# Side chain by side chain: a minibinder for a DUF4325 protein

The starting design is a helical minibinder of 93 residues, and its target is a DUF4325 domain-containing protein from Pseudomonadota. No binding was measured, so every structure and effect described here comes from a structure prediction model.

Target sequence: MVVKVMDHVRTASSYEDGDVIFRLILPPVMEGQRVEVDFTGITSVPSAFVNAAFVRLLEQVSLERAREVLTFVQSTRQINELIRSRFEFVEQEKKRLAGV

Starting design: QNIDELIEDLLEMLAQVFEKIGDKDSKEKKKFKKKVKKLIRMLVRAGALDKEENFQEFKEFLKKILKEALENGNLDEFLKKLKKKVFRLIIRQ

Predicted complex (target, then binder):
Amino acid sequence: MVVKVMDHVRTASSYEDGDVIFRLILPPVMEGQRVEVDFTGITSVPSAFVNAAFVRLLEQVSLERAREVLTFVQSTRQINELIRSRFEFVEQEKKRLAGV
Amino acid sequence: QNIDELIEDLLEMLAQVFEKIGDKDSKEKKKFKKKVKKLIRMLVRAGALDKEENFQEFKEFLKKILKEALENGNLDEFLKKLKKKVFRLIIRQ
Repeated sequence: MVVKVMDHVRTASSYEDGDVIFRLILPPVMEGQRVEVDFTGITSVPSAFVNAAFVRLLEQVSLERAREVLTFVQSTRQINELIRSRFEFVEQEKKRLAGV
Repeated sequence: QNIDELIEDLLEMLAQVFEKIGDKDSKEKKKFKKKVKKLIRMLVRAGALDKEENFQEFKEFLKKILKEALENGNLDEFLKKLKKKVFRLIIRQ
């Protein structure tokens, strides 16, 4: 499954934009289907977009599962680094919660 | 935001749940209270309750799951639901 971000949102600049992408990718990710997210035309995104679109998946699936099925293509260094940083932050908070 | 008041109200309601269950000693009650306080401190440290709408949402959620715990005596389910909500609010940031 391929999701071109700009086919669904104008700018990828807000939590609401991220929510549109999240609703598209959540079902196939939960089913273990490969999902390719295409960032063609997008140079950078704010953390709100990444949180809404991708980080919320970690409520439903493990980080390992998300990494197995999600592929980010045509993404800049900024986009790739932000996604990695947010996934790492959330995984650490998830571990802290497990220790409660 | 009045986090201290929230914690005090929560602990008072938990005491009512402990009275209904009636089978936990003082060490178990103290350990459970520490877990609940730790979860709330995680929210505060993350800034997850800074917005009034998030704070009110969390208060209403707490009221709901405390009512459920009073009705069914299931503290494990209470803690599981609280952990899930804490995670959700933290990642919203």

The binder meets a mostly helical face of the target with its second and fourth helices. On helix 2, Lys35, Lys38 and Leu39 gather around the target's last residue, Val100. The binder's Met42 rests against the target's Arg96 and Leu97, and its Arg45 sits near the like charge of Arg96.

On helix 4, Lys83 hydrogen-bonds to the backbone of the target's Val100, while Val86 and Ile90 meet the target's Leu97 and Phe89, respectively. The binder's Phe87 and Ile91 each touch several target residues, and its Arg88 forms a salt bridge with the target's Glu59. Just past the helix, the binder's Gln93 makes a backbone hydrogen bond with the target's Asn51.

Each mutant below carries one replacement in the binder and is compared with the best design so far.

Mutant 1. R88H replaces the helix 4 arginine that pairs with the target's Glu59. The mutant is expected to bind about as well as the starting design, which stays in place. Histidine, shorter and mostly uncharged, only grazes Glu59, so the salt bridge seems to contribute little.

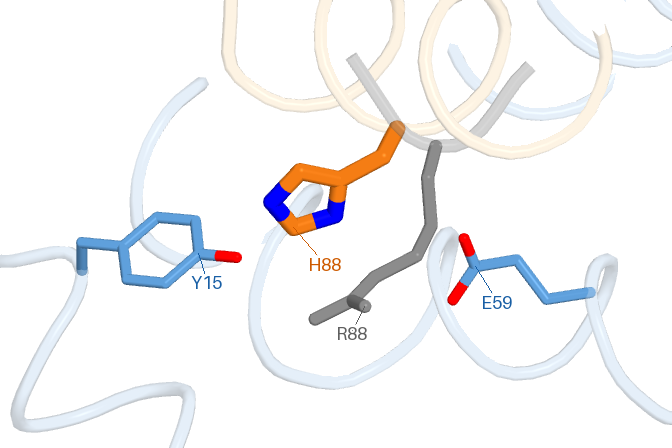
R88H near the target's Tyr15 and Glu59, with the old side chain in gray, the new one in orange and target residues in blue. Here and below, any dashes link polar atoms that lie close in one sampled model; a bond that most other predictions lack is treated as absent in the text.

Mutant 2. K35Y puts an aromatic ring on helix 2, where lysine lies against the target's Val100. The expected result is a far weaker binder. The model finds no convincing arrangement of the complex, leaving no contacts to inspect. Perhaps a flexible, positive side chain suits the end of the target chain better than a rigid ring.

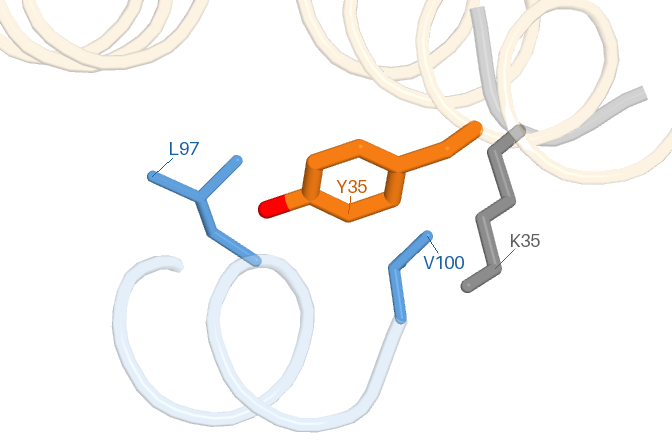
K35Y with the target's Leu97 and Val100.

Mutant 3. I91S swaps a hydrophobic side chain on helix 4 for a small polar one. The isoleucine nestles against the target's Val55, Arg56 and Val90. Predicted binding is essentially unchanged, and the isoleucine stays. Serine makes only faint contact with the target's Asn51, Val55, Arg86 and Val90, and the contacts do not explain why the lost packing costs so little.

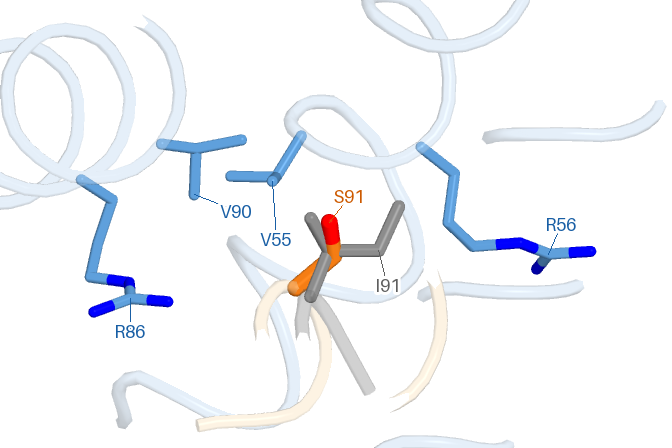
I91S among the target's Val55, Arg56, Arg86 and Val90.

Mutant 4. A46V enlarges a helix 2 alanine that has no consistent contact with the target. This mutant is expected to be a stronger binder and becomes the best design so far. Valine reaches the target's Phe89. Its two extra methyl groups probably close a gap beside the ring, burying hydrophobic surface that alanine is too short to cover.

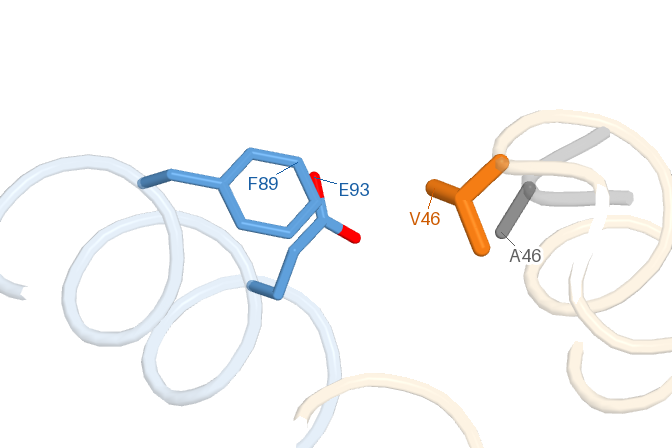
A46V beside the target's Phe89 and Glu93.

Mutant 5. K83G, made on the design that now carries Val46, removes a lysine that leans on the target's Val100 and hydrogen-bonds to its backbone. A much weaker binder is expected. The model can no longer place the binder reliably. Losing the hold on Val100 is a plausible cause, though glycine may also loosen helix 4 itself.

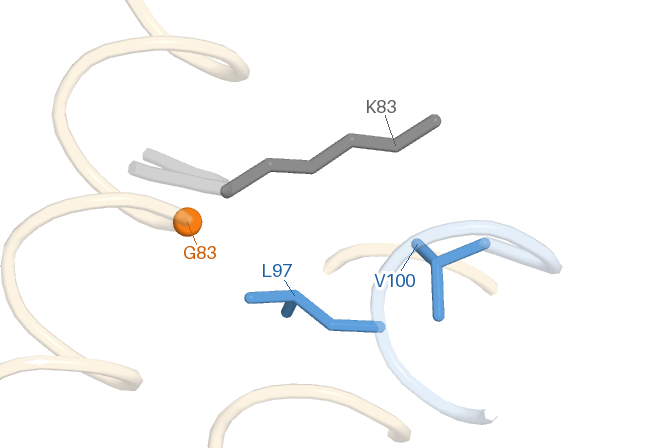
K83G with the target's Leu97 and Val100.

Mutant 6. F87Y adds a hydroxyl to the helix 4 ring that sits among the target's Leu58, Glu59, Val90, Lys94 and Leu97. The prediction shows no real change in binding, so the replacement is dropped. Tyrosine keeps Val90, Lys94 and Leu97 but loses Leu58 and Glu59, suggesting that the latter two contacts are worth little to a ring here.

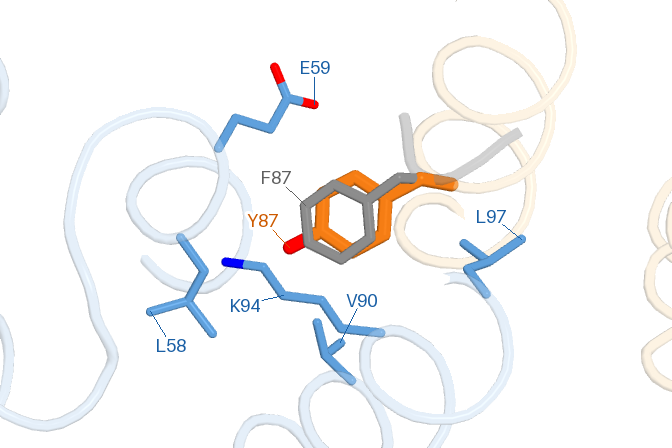
F87Y among the target's Leu58, Glu59, Val90, Lys94 and Leu97.

Mutant 7. R88K keeps the positive charge where arginine lies along the target's Glu59 and forms a salt bridge with it. The mutant is expected to be neither a stronger nor a weaker binder, and arginine remains. Lysine still touches Glu59, but without the bridge. As with histidine, the ion pair looks dispensable, perhaps because water competes for both charges.

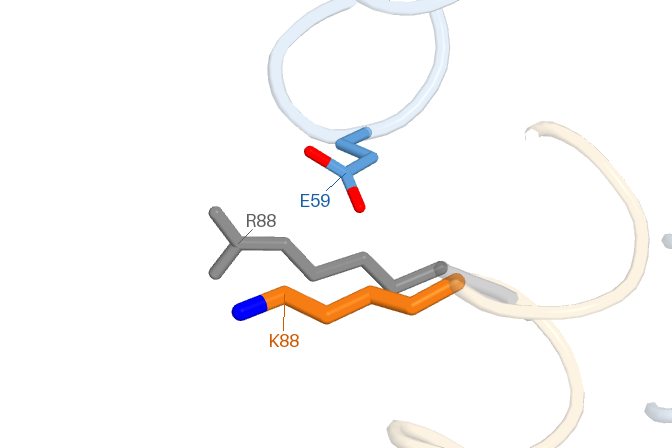
R88K next to the target's Glu59.

Mutant 8. I91Q brings a long polar side chain to the spot where isoleucine now contacts the target's Val55, Arg56, Glu59 and Val90. It is expected to be a weaker binder. Gln91 keeps both valines and makes backbone hydrogen bonds with the target's Asn51 and Arg86, but it loses Arg56 and Glu59, and the binder's Arg88 stops lying against Glu59. An amide may be harder to accommodate beside the valines than serine's small hydroxyl.

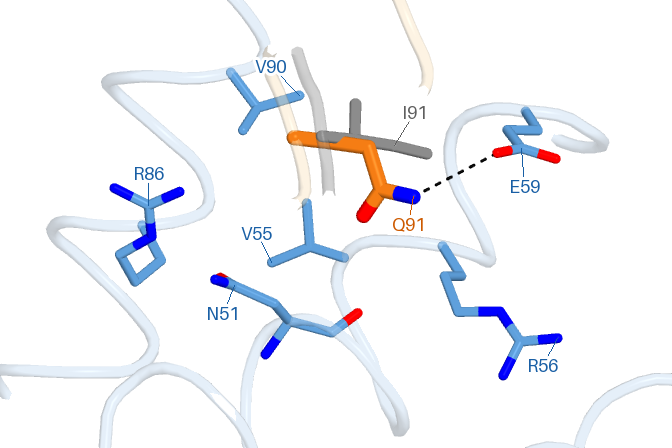
I91Q with the target's Asn51, Val55, Arg56, Glu59, Arg86 and Val90.

Mutant 9. R92Q takes the charge off a helix 4 residue that only brushes the target's Asn51. Expected binding holds level, and the replacement is not kept. Glutamine skims the target's Tyr15 and Asn51, so this position probably lies too far out on the rim to matter much.

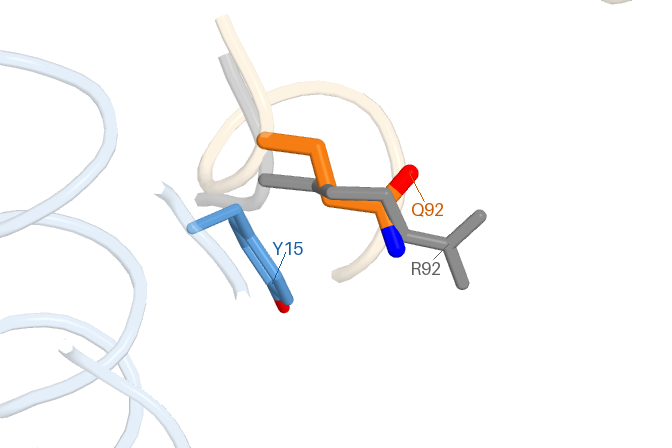
R92Q near the target's Tyr15.

Mutant 10. L39V shortens a helix 2 leucine that rests on the target's Val100. This mutant is expected to match the best design so far, without displacing it. Valine contacts both Leu97 and Val100 of the target, and the binder's Lys83 gains contact with Leu97 and a hydrogen bond to its backbone. Either hydrophobic residue appears to serve, and the added contacts bring no evident benefit.

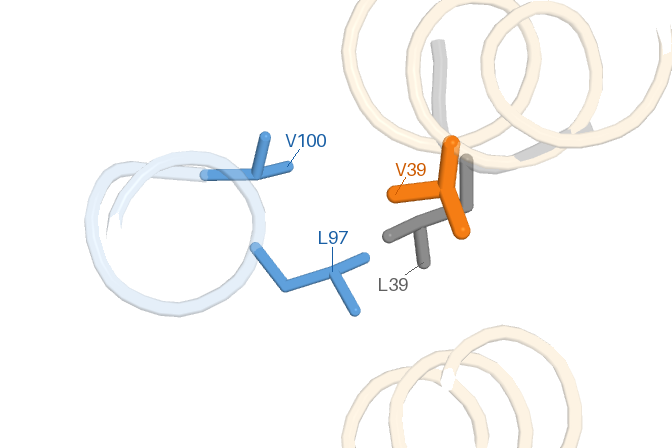
L39V beside the target's Leu97 and Val100.

Mutant 11. F87L exchanges the aromatic ring for a smaller, branched side chain. The phenylalanine touches the target's Leu58, Glu59, Val90, Lys94 and Leu97. The mutant is expected to be a far stronger binder, and it takes over as the best design so far. Leucine keeps only Glu59, Lys94 and Leu97. The shorter contact list does not explain the gain, but leucine may fit this space more comfortably than either the phenylalanine or the tyrosine ring.

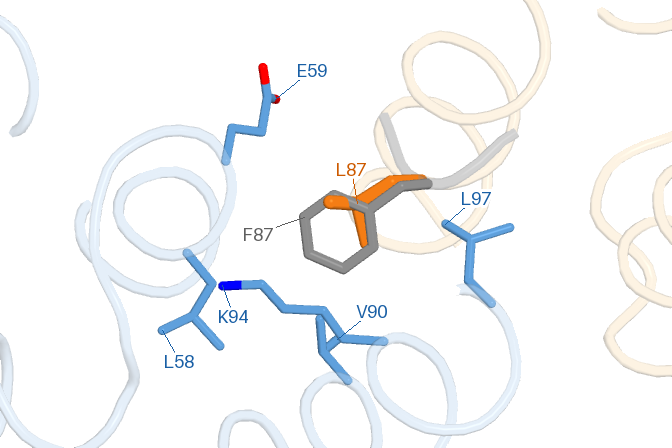
F87L among the target's Leu58, Glu59, Val90, Lys94 and Leu97.

Mutant 12. I91N, made with both Val46 and Leu87 in place, sets a short amide where isoleucine meets the target's Val55, Arg56, Glu59 and Val90. Here the expectation is a far weaker binder. No trustworthy model of the complex emerges. As with glutamine, an amide may sit poorly by the valines, and asparagine is also unfavorable in helices.

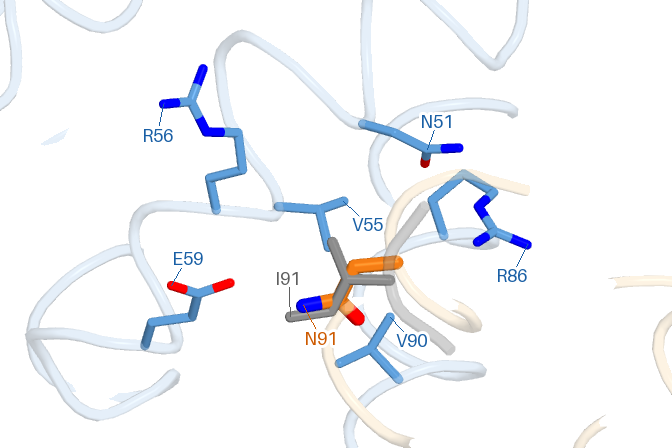
I91N with the target's Asn51, Val55, Arg56, Glu59, Arg86 and Val90.

Mutant 13. K38Q neutralizes another of the helix 2 lysines in contact with the target's Val100. Binding is expected to stay much the same, and the lysine is retained. Glutamine makes just a glancing contact with Val100, which suggests that neither the charge nor close packing is needed at this position.

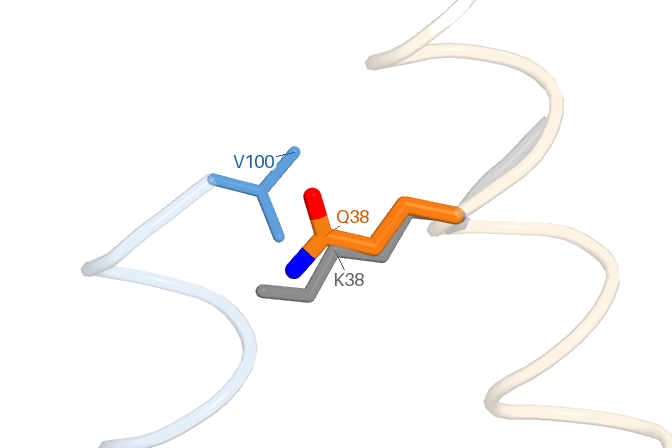
K38Q near the target's Val100.

Mutant 14. M42I substitutes a stiffer, branched residue for the helix 2 methionine lying across the target's Arg96 and Leu97. An equally good binder is expected, so methionine stays. Isoleucine only lightly touches the target's Glu93, Arg96 and Leu97, while the binder's Val46 picks up a contact with Glu93. That small gain may offset the looser fit.

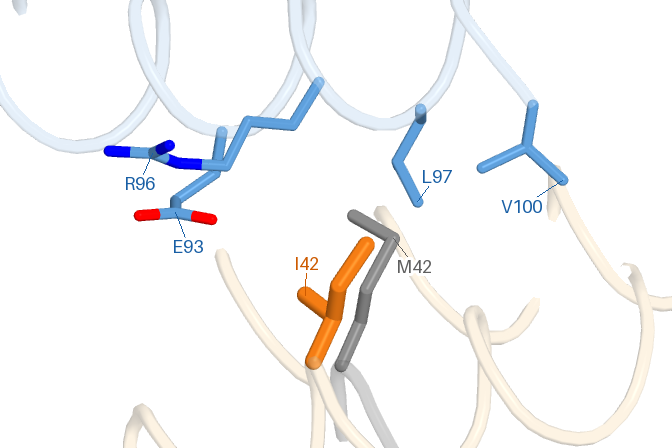
M42I with the target's Glu93, Arg96, Leu97 and Val100.

Mutant 15. R41Q removes a positive charge from a helix 2 position with no lasting target contact. Predicted binding hardly moves, and the replacement is set aside. Glutamine does not engage the target either, so the lost charge is probably too remote to count.

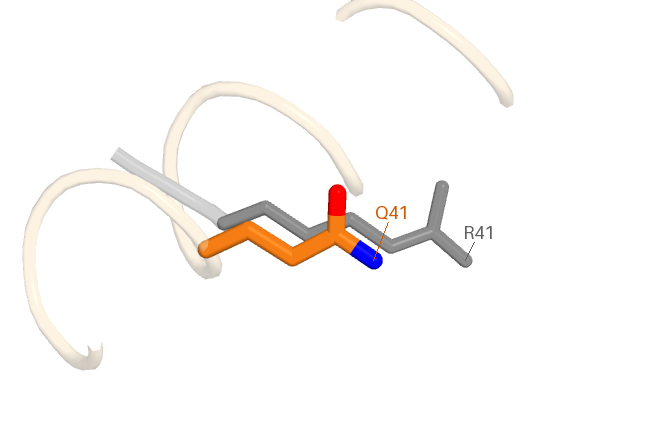
R41Q, with no target residue close enough to be drawn.

Mutant 16. L70R places a charge on helix 3, where leucine makes no regular contact with the target. The mutant is expected to be a comparable binder and is not carried forward. Arginine also stays clear of the target, which likely explains why such a sharp change in chemistry has so little effect.

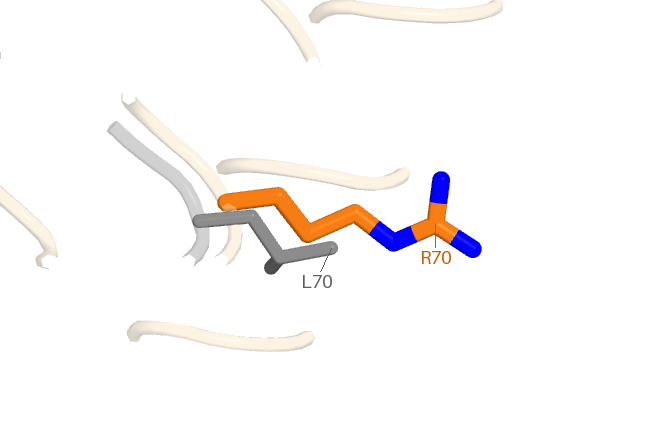
L70R, with no target residue near enough to appear.

Mutant 17. I91G deletes the side chain that contacts the target's Val55, Arg56, Glu59 and Val90. A weaker binder is the expected outcome. Glycine comes only loosely against the target's Asn51, Val55, Arg86 and Val90, although the binder's Arg92 gains a backbone hydrogen bond with Asn51. Since serine gives up similar packing harmlessly, the cost may come from glycine's flexibility, or from the different design in which it is tested.

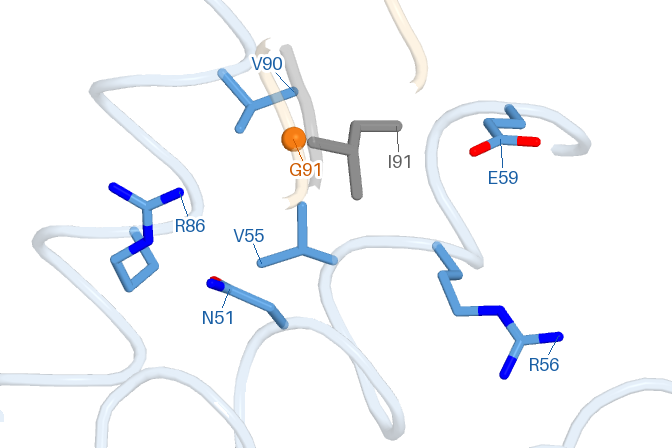
I91G with the target's Asn51, Val55, Arg56, Glu59, Arg86 and Val90.

The best design overall is mutant 11, which carries A46V and F87L. Its interface is modelled with confidence, and it is expected to be a far stronger binder than the starting design.

Final design: QNIDELIEDLLEMLAQVFEKIGDKDSKEKKKFKKKVKKLIRMLVRVGALDKEENFQEFKEFLKKILKEALENGNLDEFLKKLKKKVLRLIIRQ

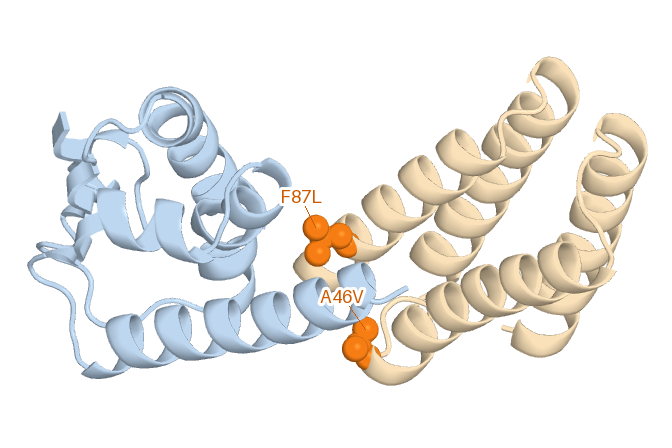
The final complex, with the target in pale blue, the binder in pale orange and the side chains that differ from the start as orange spheres.

For this target, the predictions favor well-fitted aliphatic side chains. At binder position 87, facing the target's Glu59, Lys94 and Leu97, they prefer leucine to an aromatic ring. At position 46, they prefer a valine that reaches the target's Phe89. Isoleucine is the safest choice at position 91, over the target's Val55 and Val90. Serine is tolerated there in the starting design, but glutamine, glycine and especially asparagine fare worse in later ones.

Around the target's Val100, the predictions favor keeping the binder's Lys35 and Lys83, although each is tested against only one drastic alternative. The binder's Val86 and Ile90 also contribute contacts but are never varied. There is more freedom elsewhere: positions 39 and 42 accept another hydrophobic residue, positions 38, 41, 70 and 92 tolerate the replacements tried, and the salt bridge from position 88 appears optional.

The choices the predictions most discourage are tyrosine at 35, glycine at 83, and an amide or glycine at 91. New backbone hydrogen bonds bring no predicted gain in any mutant that makes them, while both improvements come from adjusting the size and shape of a hydrophobic side chain.